# Reshaping a nanobody against a molybdopterin synthase sulfur carrier subunit

The surface this nanobody covers combines a proline-rich patch, exposed hydrophobic strand residues, a loop with accessible backbone and several arginines. It belongs to the molybdopterin synthase sulfur carrier subunit of an Actinomycetes bacterium. All structures and binding outcomes here are computed predictions, not measurements.

Target sequence: MPTIRIPPILRPEAGNNRQVETGGSTVREALNELVTTYPGLANRIFAGDELPQFLNVFIDGQDVRLFDGLDTAVSPGTTVILLPAVAGGAR

Starting nanobody: QVQLAETGGGLVQPGGARTLSCAASESLLDIDWLGWYRQAPGKPRELVAEIDGGGVTDYGDSLKGRFTISRDNAANTVNLQMNNLAPEDTALYYCNAIEQVRRGIREYWGQGTQVTVSS

Predicted starting complex, target first:
Amino acid sequence: MPTIRIPPILRPEAGNNRQVETGGSTVREALNELVTTYPGLANRIFAGDELPQFLNVFIDGQDVRLFDGLDTAVSPGTTVILLPAVAGGAR
Amino acid sequence: QVQLAETGGGLVQPGGARTLSCAASESLLDIDWLGWYRQAPGKPRELVAEIDGGGVTDYGDSLKGRFTISRDNAANTVNLQMNNLAPEDTALYYCNAIEQVRRGIREYWGQGTQVTVSS
């Protein structure tokens, strides 16, 4: 099962969990399951059918926007990391 | 590459206090997620404390109140203040950092500093 690592800023809306295991074979499916479980994350994780500009999503250390975005494939053992986008740019 | 170097370990009496520091080879202002972890012999590595780029903190179970993570931007360190230490706090303490870069993230670990609490 994919594992989603939750940064401290989002944990109050994720049941105070540091990580959550989800199903799904794409980033979209994994994040949809997360939001179904923790509805308070919906507007933090999605802007309509897309990722909001204020959130970056990484799989195996790589930004999903460099691939198929939310449609990027995930597998059991994939780690998904959520990080707020930082003004001044990520390095 | 970011290099992390932990200092401040050593022998300490039960009930005592100790501050660990993690110095970074590059500016911590560019680091998105910082943490302290520990590992005692024969046990898995466990979370001690985390701090994100916005200053939001979290702590391992039962450690909040005794342990405090903070950034010192002037010294370019992330610090762990440990109070009321007990023998079960004996471990190798590691610094960890996650940096967002243009195409992804980089994760860094220090070599660790030993804290030993003895009666």
């Amino acid at each position: 099962m994919p594992t989603i690592r939750i940064p401290p800023i989002l944990r109050p809306e994720a049941g105070n969990n540091r990580q959550v295991e989800t199903g799904g074979s794409t980033v979209r499916e994994a994040l949809n399951e997360l939001v179904t479980t923790y509805p308070g994350l919906a507007n933090r994780i999605f802007a309509g059918d897309e990722l909001p500009q204020f959130l970056n999503v990484f799989i195996d250390g790589q930004d999903v926007r460099l691939f198929d975005g939310l449609d990027t494939a995930v597998s059991p053992g994939t780690t998904v990391i959520l990080l707020p986008a930082v003004a001044g740019g990520a390095r | 590459q970011v290099q992390l170097a932990e200092t401040g370990g050593g022998l300490v009496q039960p009930g005592g206090a100790r501050t660990l520091s993690c110095a970074a080879s590059e500016s911590l202002l560019d680091i998105d997620w910082l943490g302290w972890y520990r590992q005692a012999p024969g046990k898995p590595r466990e979370l001690v404390a985390e701090i994100d780029g916005g200053g939001v903190t979290d702590y391992g179970d039962s450690l909040k109140g005794r342990f405090t993570i903070s950034r010192d931007n002037a010294a370019n360190t992330v610090n762990l203040q440990m109070n009321n230490l007990a023998p079960e706090d004996t471990a190798l303490y590691y610094c960890n950092a996650i940096e967002q870069v243009r195409r992804g993230i980089r994760e860094y670990w220090g070599q660790g500093t030993q804290v030993t609490v003895s009666s």

Numbering is sequential along each chain, with no antibody scheme. At the start, binder W33 (CDR1), D52 and V56 (CDR2) gather around target P8, while binder E50 and D58 form salt bridges with target R11. CDR3 lies across target F58 and L83 and hydrogen-bonds to the backbone of target G61 and D63. Every replacement is made in the binder, on the best design so far, called the working design.

## Trial 1: W33Y, V101D, R103T

These replacements are predicted to compromise affinity. Binder W33 normally rests against target I6, P7, P8 and L83, R103 meets target D63 and L66, and V101 only grazes target R91. The variant cannot be placed reliably, so the cause is unresolved and the starting design stays.

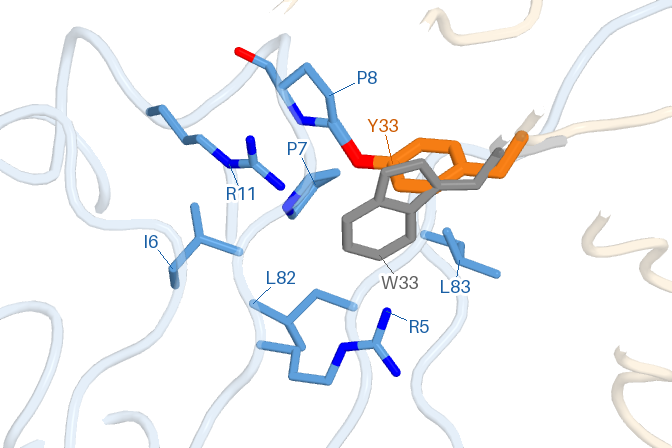
Close-up of W33Y near target P7, P8 and L83, with the old side chain gray, the new one orange and target residues blue. These views use one predicted model apiece and draw its polar contacts as dashes; the discussion ignores those that don't recur across predictions.

## Trial 2: W33I, E99G, I105P

Against the working design, this set lowers predicted affinity and is dropped. No dependable model of the complex emerges. Binder E99 has no lasting contact, but I105 hydrogen-bonds through its backbone to target G61. Proline lacks an amide hydrogen and could disrupt that pairing, although the smaller residue 33 may also matter.

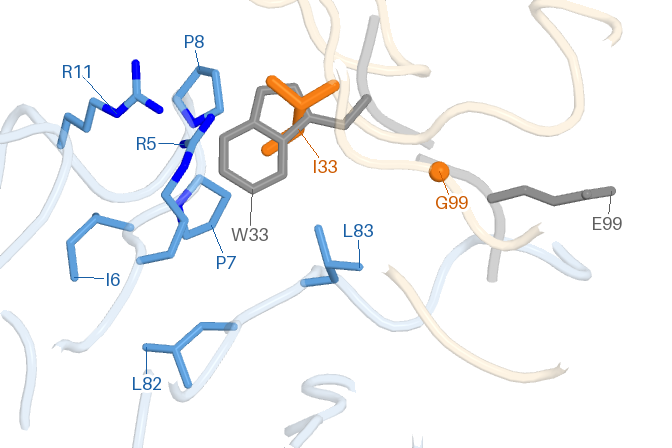
Close-up of W33I and E99G with target I6, P7, P8 and L83.

## Trial 3: E99D, R103W

The target is predicted to associate with this variant about as readily as with the working design, which stays. In CDR3, D99 gains a salt bridge to target R91. Binder W103 keeps the backbone bond to target D63 and lies against target D63, R65 and L66. Extra contacts need not bring a net gain.

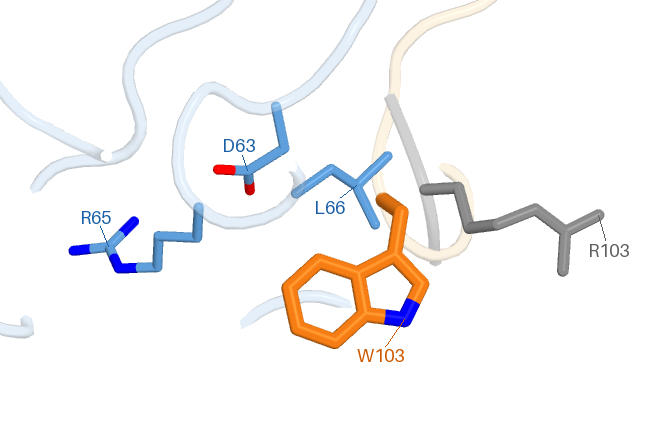
Close-up of R103W with target D63, R65 and L66.

## Trial 4: D52F, R103K, G104Y

Following these replacements, the target is expected to be bound better. Binder D52 touches only target P8, whereas F52 spreads over target P7, P8, I9, L83 and P84. Binder Y104 leans on target Q62 and L66, where glycine offered little, and K103 preserves the bond to target D63.

The added nonpolar packing plausibly outweighs the loss of binder Q100's hydrogen bond to the target P84 backbone, though no single replacement can be credited. All three enter the working design.

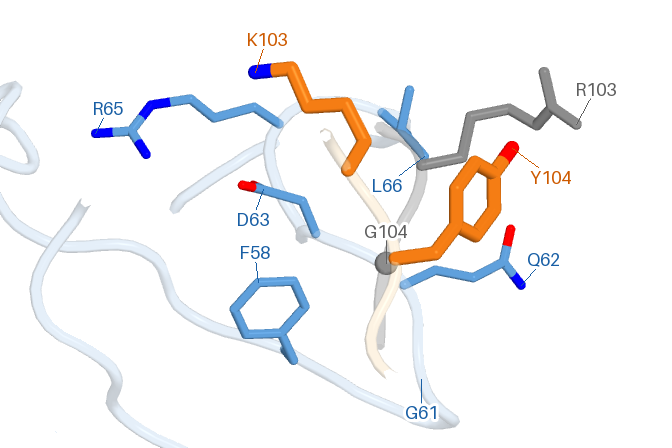
Close-up of R103K and G104Y with target Q62, D63 and L66.

## Trial 5: L34I, Y104S

This pair underperforms the working design in predicted binding and is set aside. Binder S104 trades the ring's packing on target Q62 and L66 for a hydrogen bond to Q62, and binder Q100 reaches target V86. The trade may be unfavorable in this setting, but residue 34, which stays off the interface, could act indirectly.

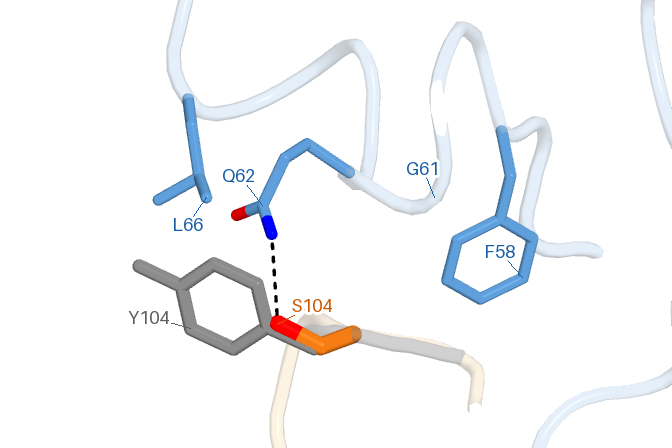
Close-up of Y104S with target Q62 and L66.

## Trial 6: F52Y, I98L, K103L

These replacements compromise predicted affinity and are not kept. Binder Y52 retains most of the phenylalanine's contacts but loses target I9, perhaps because its hydroxyl suits the nonpolar patch poorly. Binder L98 only skims target R5, I81 and L83, while L103 keeps the lysine's contacts.

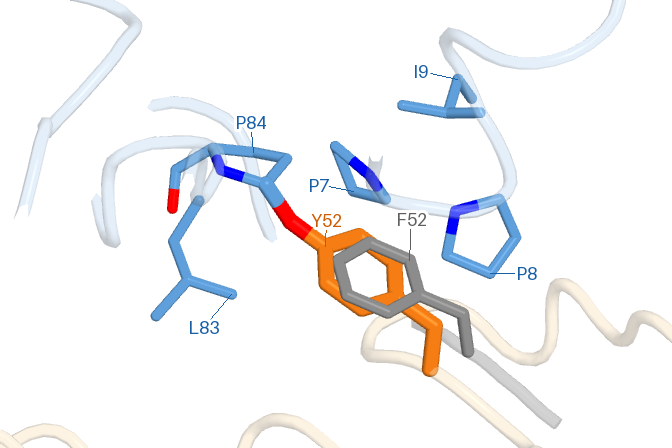
Close-up of F52Y with target P7, P8, I9, L83 and P84.

## Trial 7: I31D, W33I, K103L

Relative to the working design, this set sharply lowers predicted affinity and is discarded. Binder I33 holds only target L83, giving up I6, P7 and P8, and the nearby binder F52 loses target I9 and L83. Binder D31 gains target V86, and L103 again preserves its contacts. The thinner cover over the hydrophobic patch is a likely contributor.

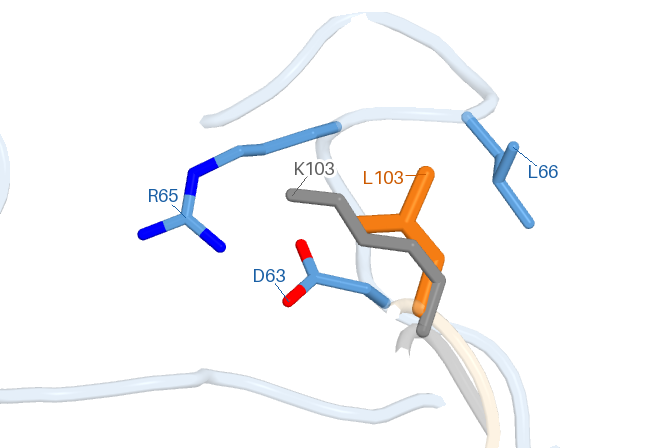
Close-up of K103L with target D63, R65 and L66.

## Trial 8: Y104N, I105V

The target is predicted to associate less readily with this variant, so the working design stays. Binder N104 no longer rests on target Q62 and L66. Binder V105 keeps target F58 and the backbone bond to G61, but stops packing against G61 and I81. Binder W33 also slips off target I6, so the loss may be spread over several sites.

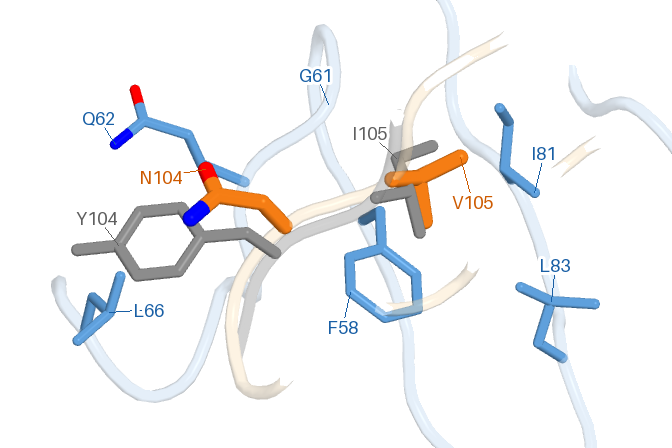
Close-up of I105V and Y104N with target F58, G61, Q62 and I81.

## Trial 9: W33F, I98T

After these replacements, the target is expected to be bound far worse, and neither is kept. Phenylalanine shrinks the ring facing target P7, P8 and L83, while threonine adds polarity at a CDR3 position that only brushes target R5. The variant's placement is too uncertain to show which matters.

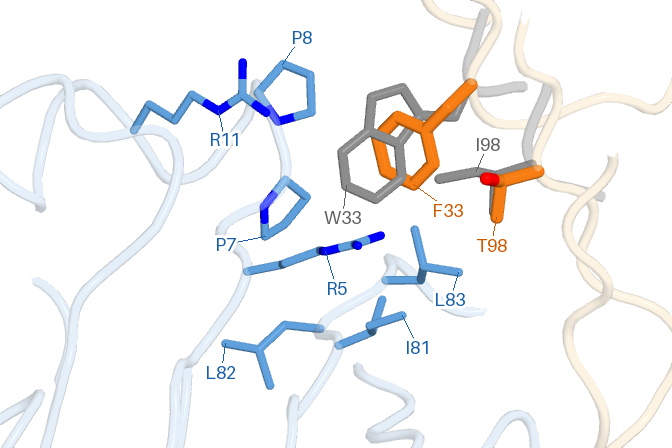
Close-up of W33F and I98T with target R5, P7, P8 and L83.

## Trial 10: V56W, V101D, I105W

This set falls far below the working design in predicted binding and is dropped. Binder V56 sits against target P8, and I105 against target F58, G61 and I81, while V101 has no stable partner. Tryptophans may crowd those occupied sites, but there is no trustworthy complex to confirm it.

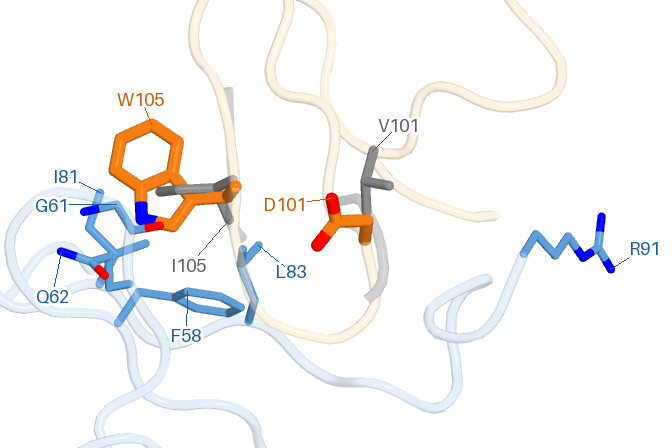
Close-up of I105W and V101D with target F58, G61, I81 and R91.

## Trial 11: R102N, Y104F

These replacements leave predicted affinity about unchanged, and the working design stays. Binder F104 meets target Q62 and L66 just as tyrosine does, suggesting that the hydroxyl is dispensable. Binder residue 102 remains off the interface, and W33 loses target I6 without an evident net cost.

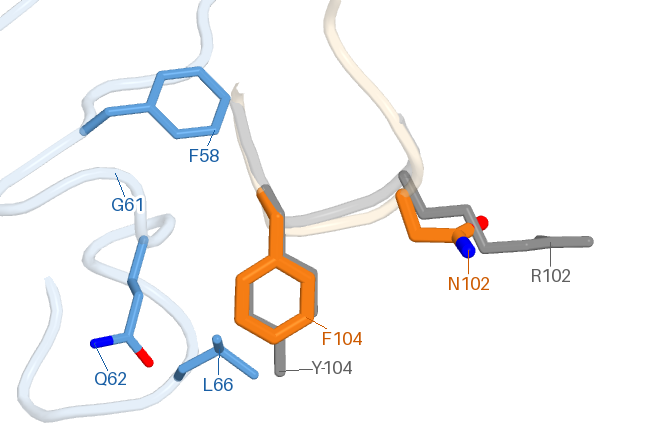
Close-up of Y104F and R102N with target Q62 and L66.

## Trial 12: F52V, V56K, V101Q

Compared with the working design, this set greatly lowers predicted affinity and is not kept. It removes binder F52's broad contact and puts a positive charge at residue 56, beside nonpolar target P8. Binder V101 has no regular contact to lose. The CDR2 changes are plausible causes, but the modelled arrangement is unreliable.

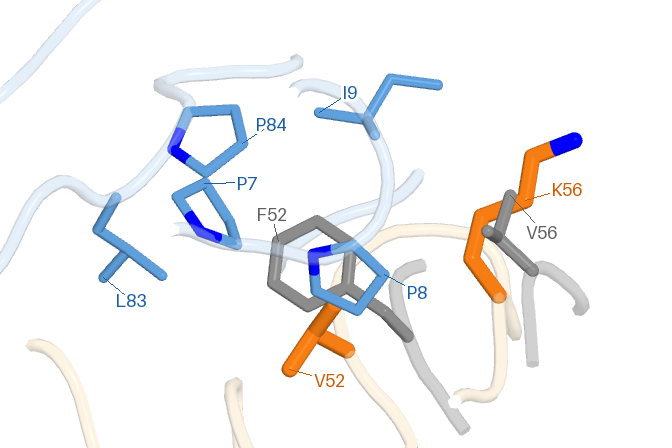
Close-up of F52V and V56K with target P7, P8 and I9.

## Trial 13: S27I, D30G, E50V

The target is predicted to associate far less readily with this variant, which is discarded. Binder S27 and D30 make little or no contact, whereas E50 touches target P8 and pairs with target R11. Valine cannot form that salt bridge, a likely explanation that remains tentative without a credible complex.

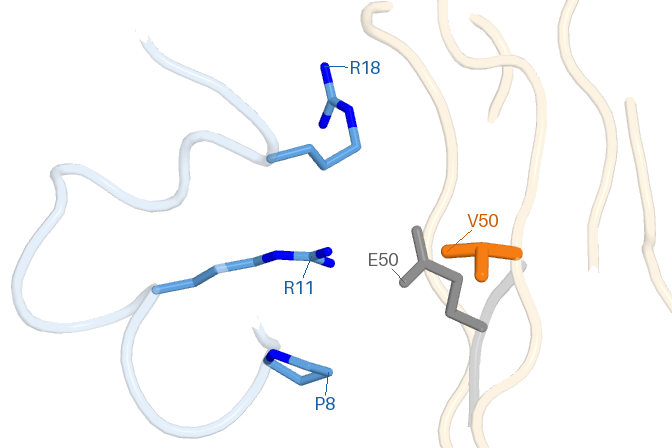
Close-up of E50V with target P8, R11 and R18.

## Trial 14: S27T, D58E, R102Q

With these replacements, the target is expected to be bound worse, and the working design stays. Binder E58 keeps the negative charge, yet lies against target P8 and loses the salt bridge to target R11. This suggests that side-chain length matters as well as charge. Binder T27 and Q102 make little or no contact, and W33 loses target I6.

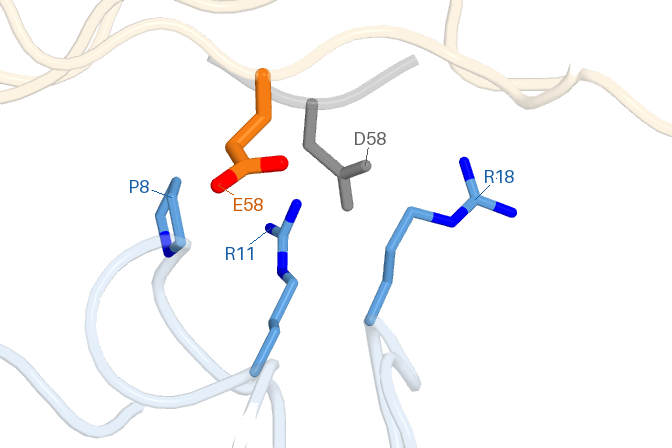
Close-up of D58E with target P8 and R11.

## Trial 15: S27D, W33E, N96D

This set greatly underperforms the working design in predicted binding and is set aside. Binder S27 and N96 hardly engage the target, but W33E substitutes a carboxylate for the ring covering target P7, P8 and L83. Burying charge there would probably be costly, although the prediction settles on no clear arrangement.

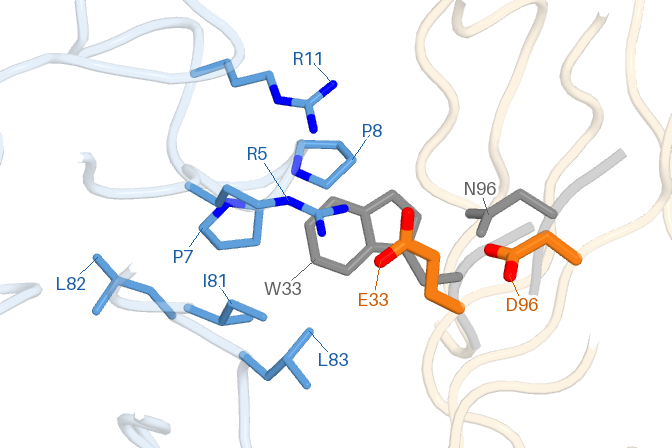
Close-up of W33E and N96D with target R5, P7, P8 and L83.

## Trial 16: D32S, E50W

This pair severely compromises predicted affinity and is dropped. Binder D32 only brushes target V86, while E50W removes a salt bridge to target R11 and adds bulk beside target P8. The complex is again uncertain, but the parallel with the E50V variant suggests that residue 50 needs its acid.

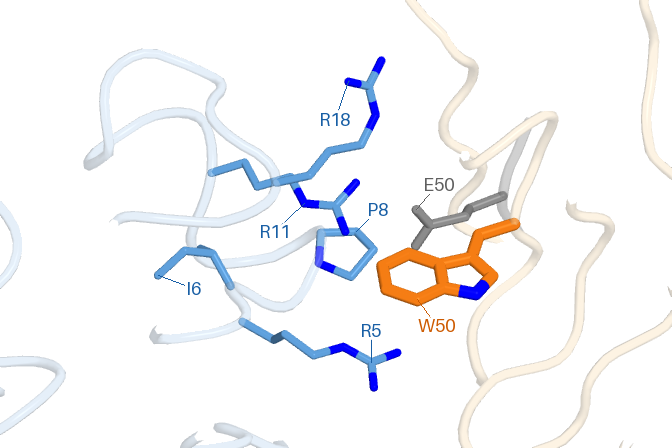
Close-up of E50W with target P8 and R11.

## Trial 17: W33I, F52D

With the working design as the baseline, this pair raises predicted affinity and is carried forward. Binder I33 rests on target P8 and L83, the restored D52 only grazes target P8 and I9, and binder Q100 regains its hydrogen bond to the target P84 backbone.

That bond disappeared when F52 arrived, so removing the ring may let the binder seat differently. W33I also appears in trials 2 and 7, with different partners, so its value probably depends on context. Lost packing makes the gain hard to explain from contacts alone.

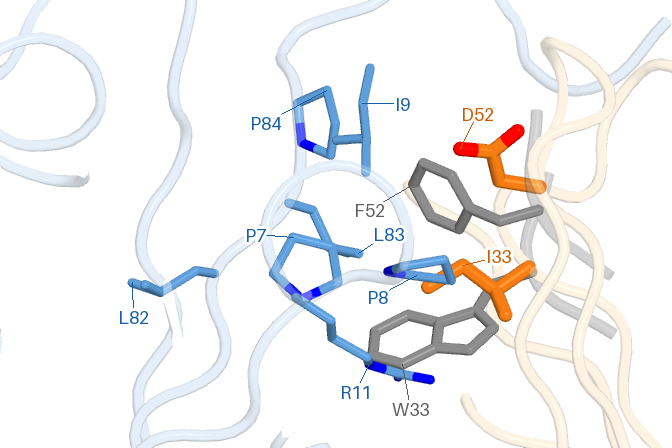
Close-up of W33I and F52D with target P8, I9, L83 and P84.

## Trial 18: Y104S, I105A

The target is predicted to associate more readily with this variant, and both replacements are kept. Binder S104 leaves target Q62 and L66 and only skims target F58 and G61. Binder A105 gives up packing on target G61 and I81, but keeps F58 and the backbone bond to G61.

The contacts do not explain the gain. Since the smaller residues of trials 5 and 8 accompany losses, the result may depend on this exact pair or on the changes at binder positions 33 and 52.

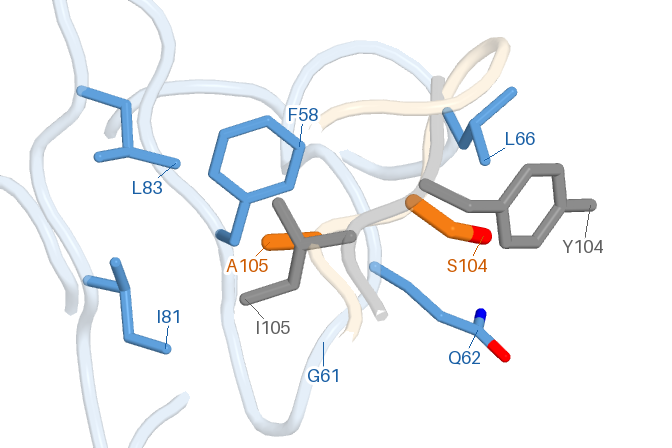
Close-up of I105A and Y104S with target F58, G61, Q62 and L66.

## The resulting design

The best design overall differs from the start by W33I, R103K, G104S and I105A. It is predicted to bind far better, with a confidently modelled interface.

Final nanobody: QVQLAETGGGLVQPGGARTLSCAASESLLDIDILGWYRQAPGKPRELVAEIDGGGVTDYGDSLKGRFTISRDNAANTVNLQMNNLAPEDTALYYCNAIEQVRKSAREYWGQGTQVTVSS

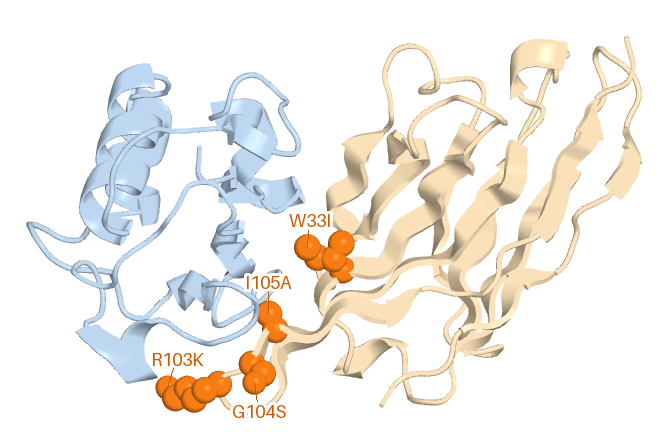
The whole final complex, with the target pale blue, the binder pale orange and side chains that differ from the start as orange spheres.

## What this target wants from a binder

The predictions favor acids facing target R11, specifically binder E50 and the shorter D58. Over target P7, P8, I9 and L83, they favor moderately sized nonpolar side chains, binder I33 and V56, with aspartate at 52. Binder Y37 and L47 lie against target R18, and E107 pairs with target R5.

In CDR3, the favored arrangement has binder I98 on target L83, and Q100 packed over target F58 and L83 while hydrogen-bonding to target N56 and the P84 backbone. Binder residues 103 and 105 pair with the backbone of target D63 and G61. The first of these bonds survives several different side chains, and the best design pairs K103 with small S104 and A105.

The predictions argue against removing the acids at binder 50 and 58 or lengthening the latter, placing charge at 33 or 56, and using tryptophan at 56 or 105 or proline at 105. Each warning comes from combined replacements and is therefore an inference. Overall, the predictions favor preserving the salt bridges and backbone pairing, and choosing neighboring side chains together, over simply adding bulk.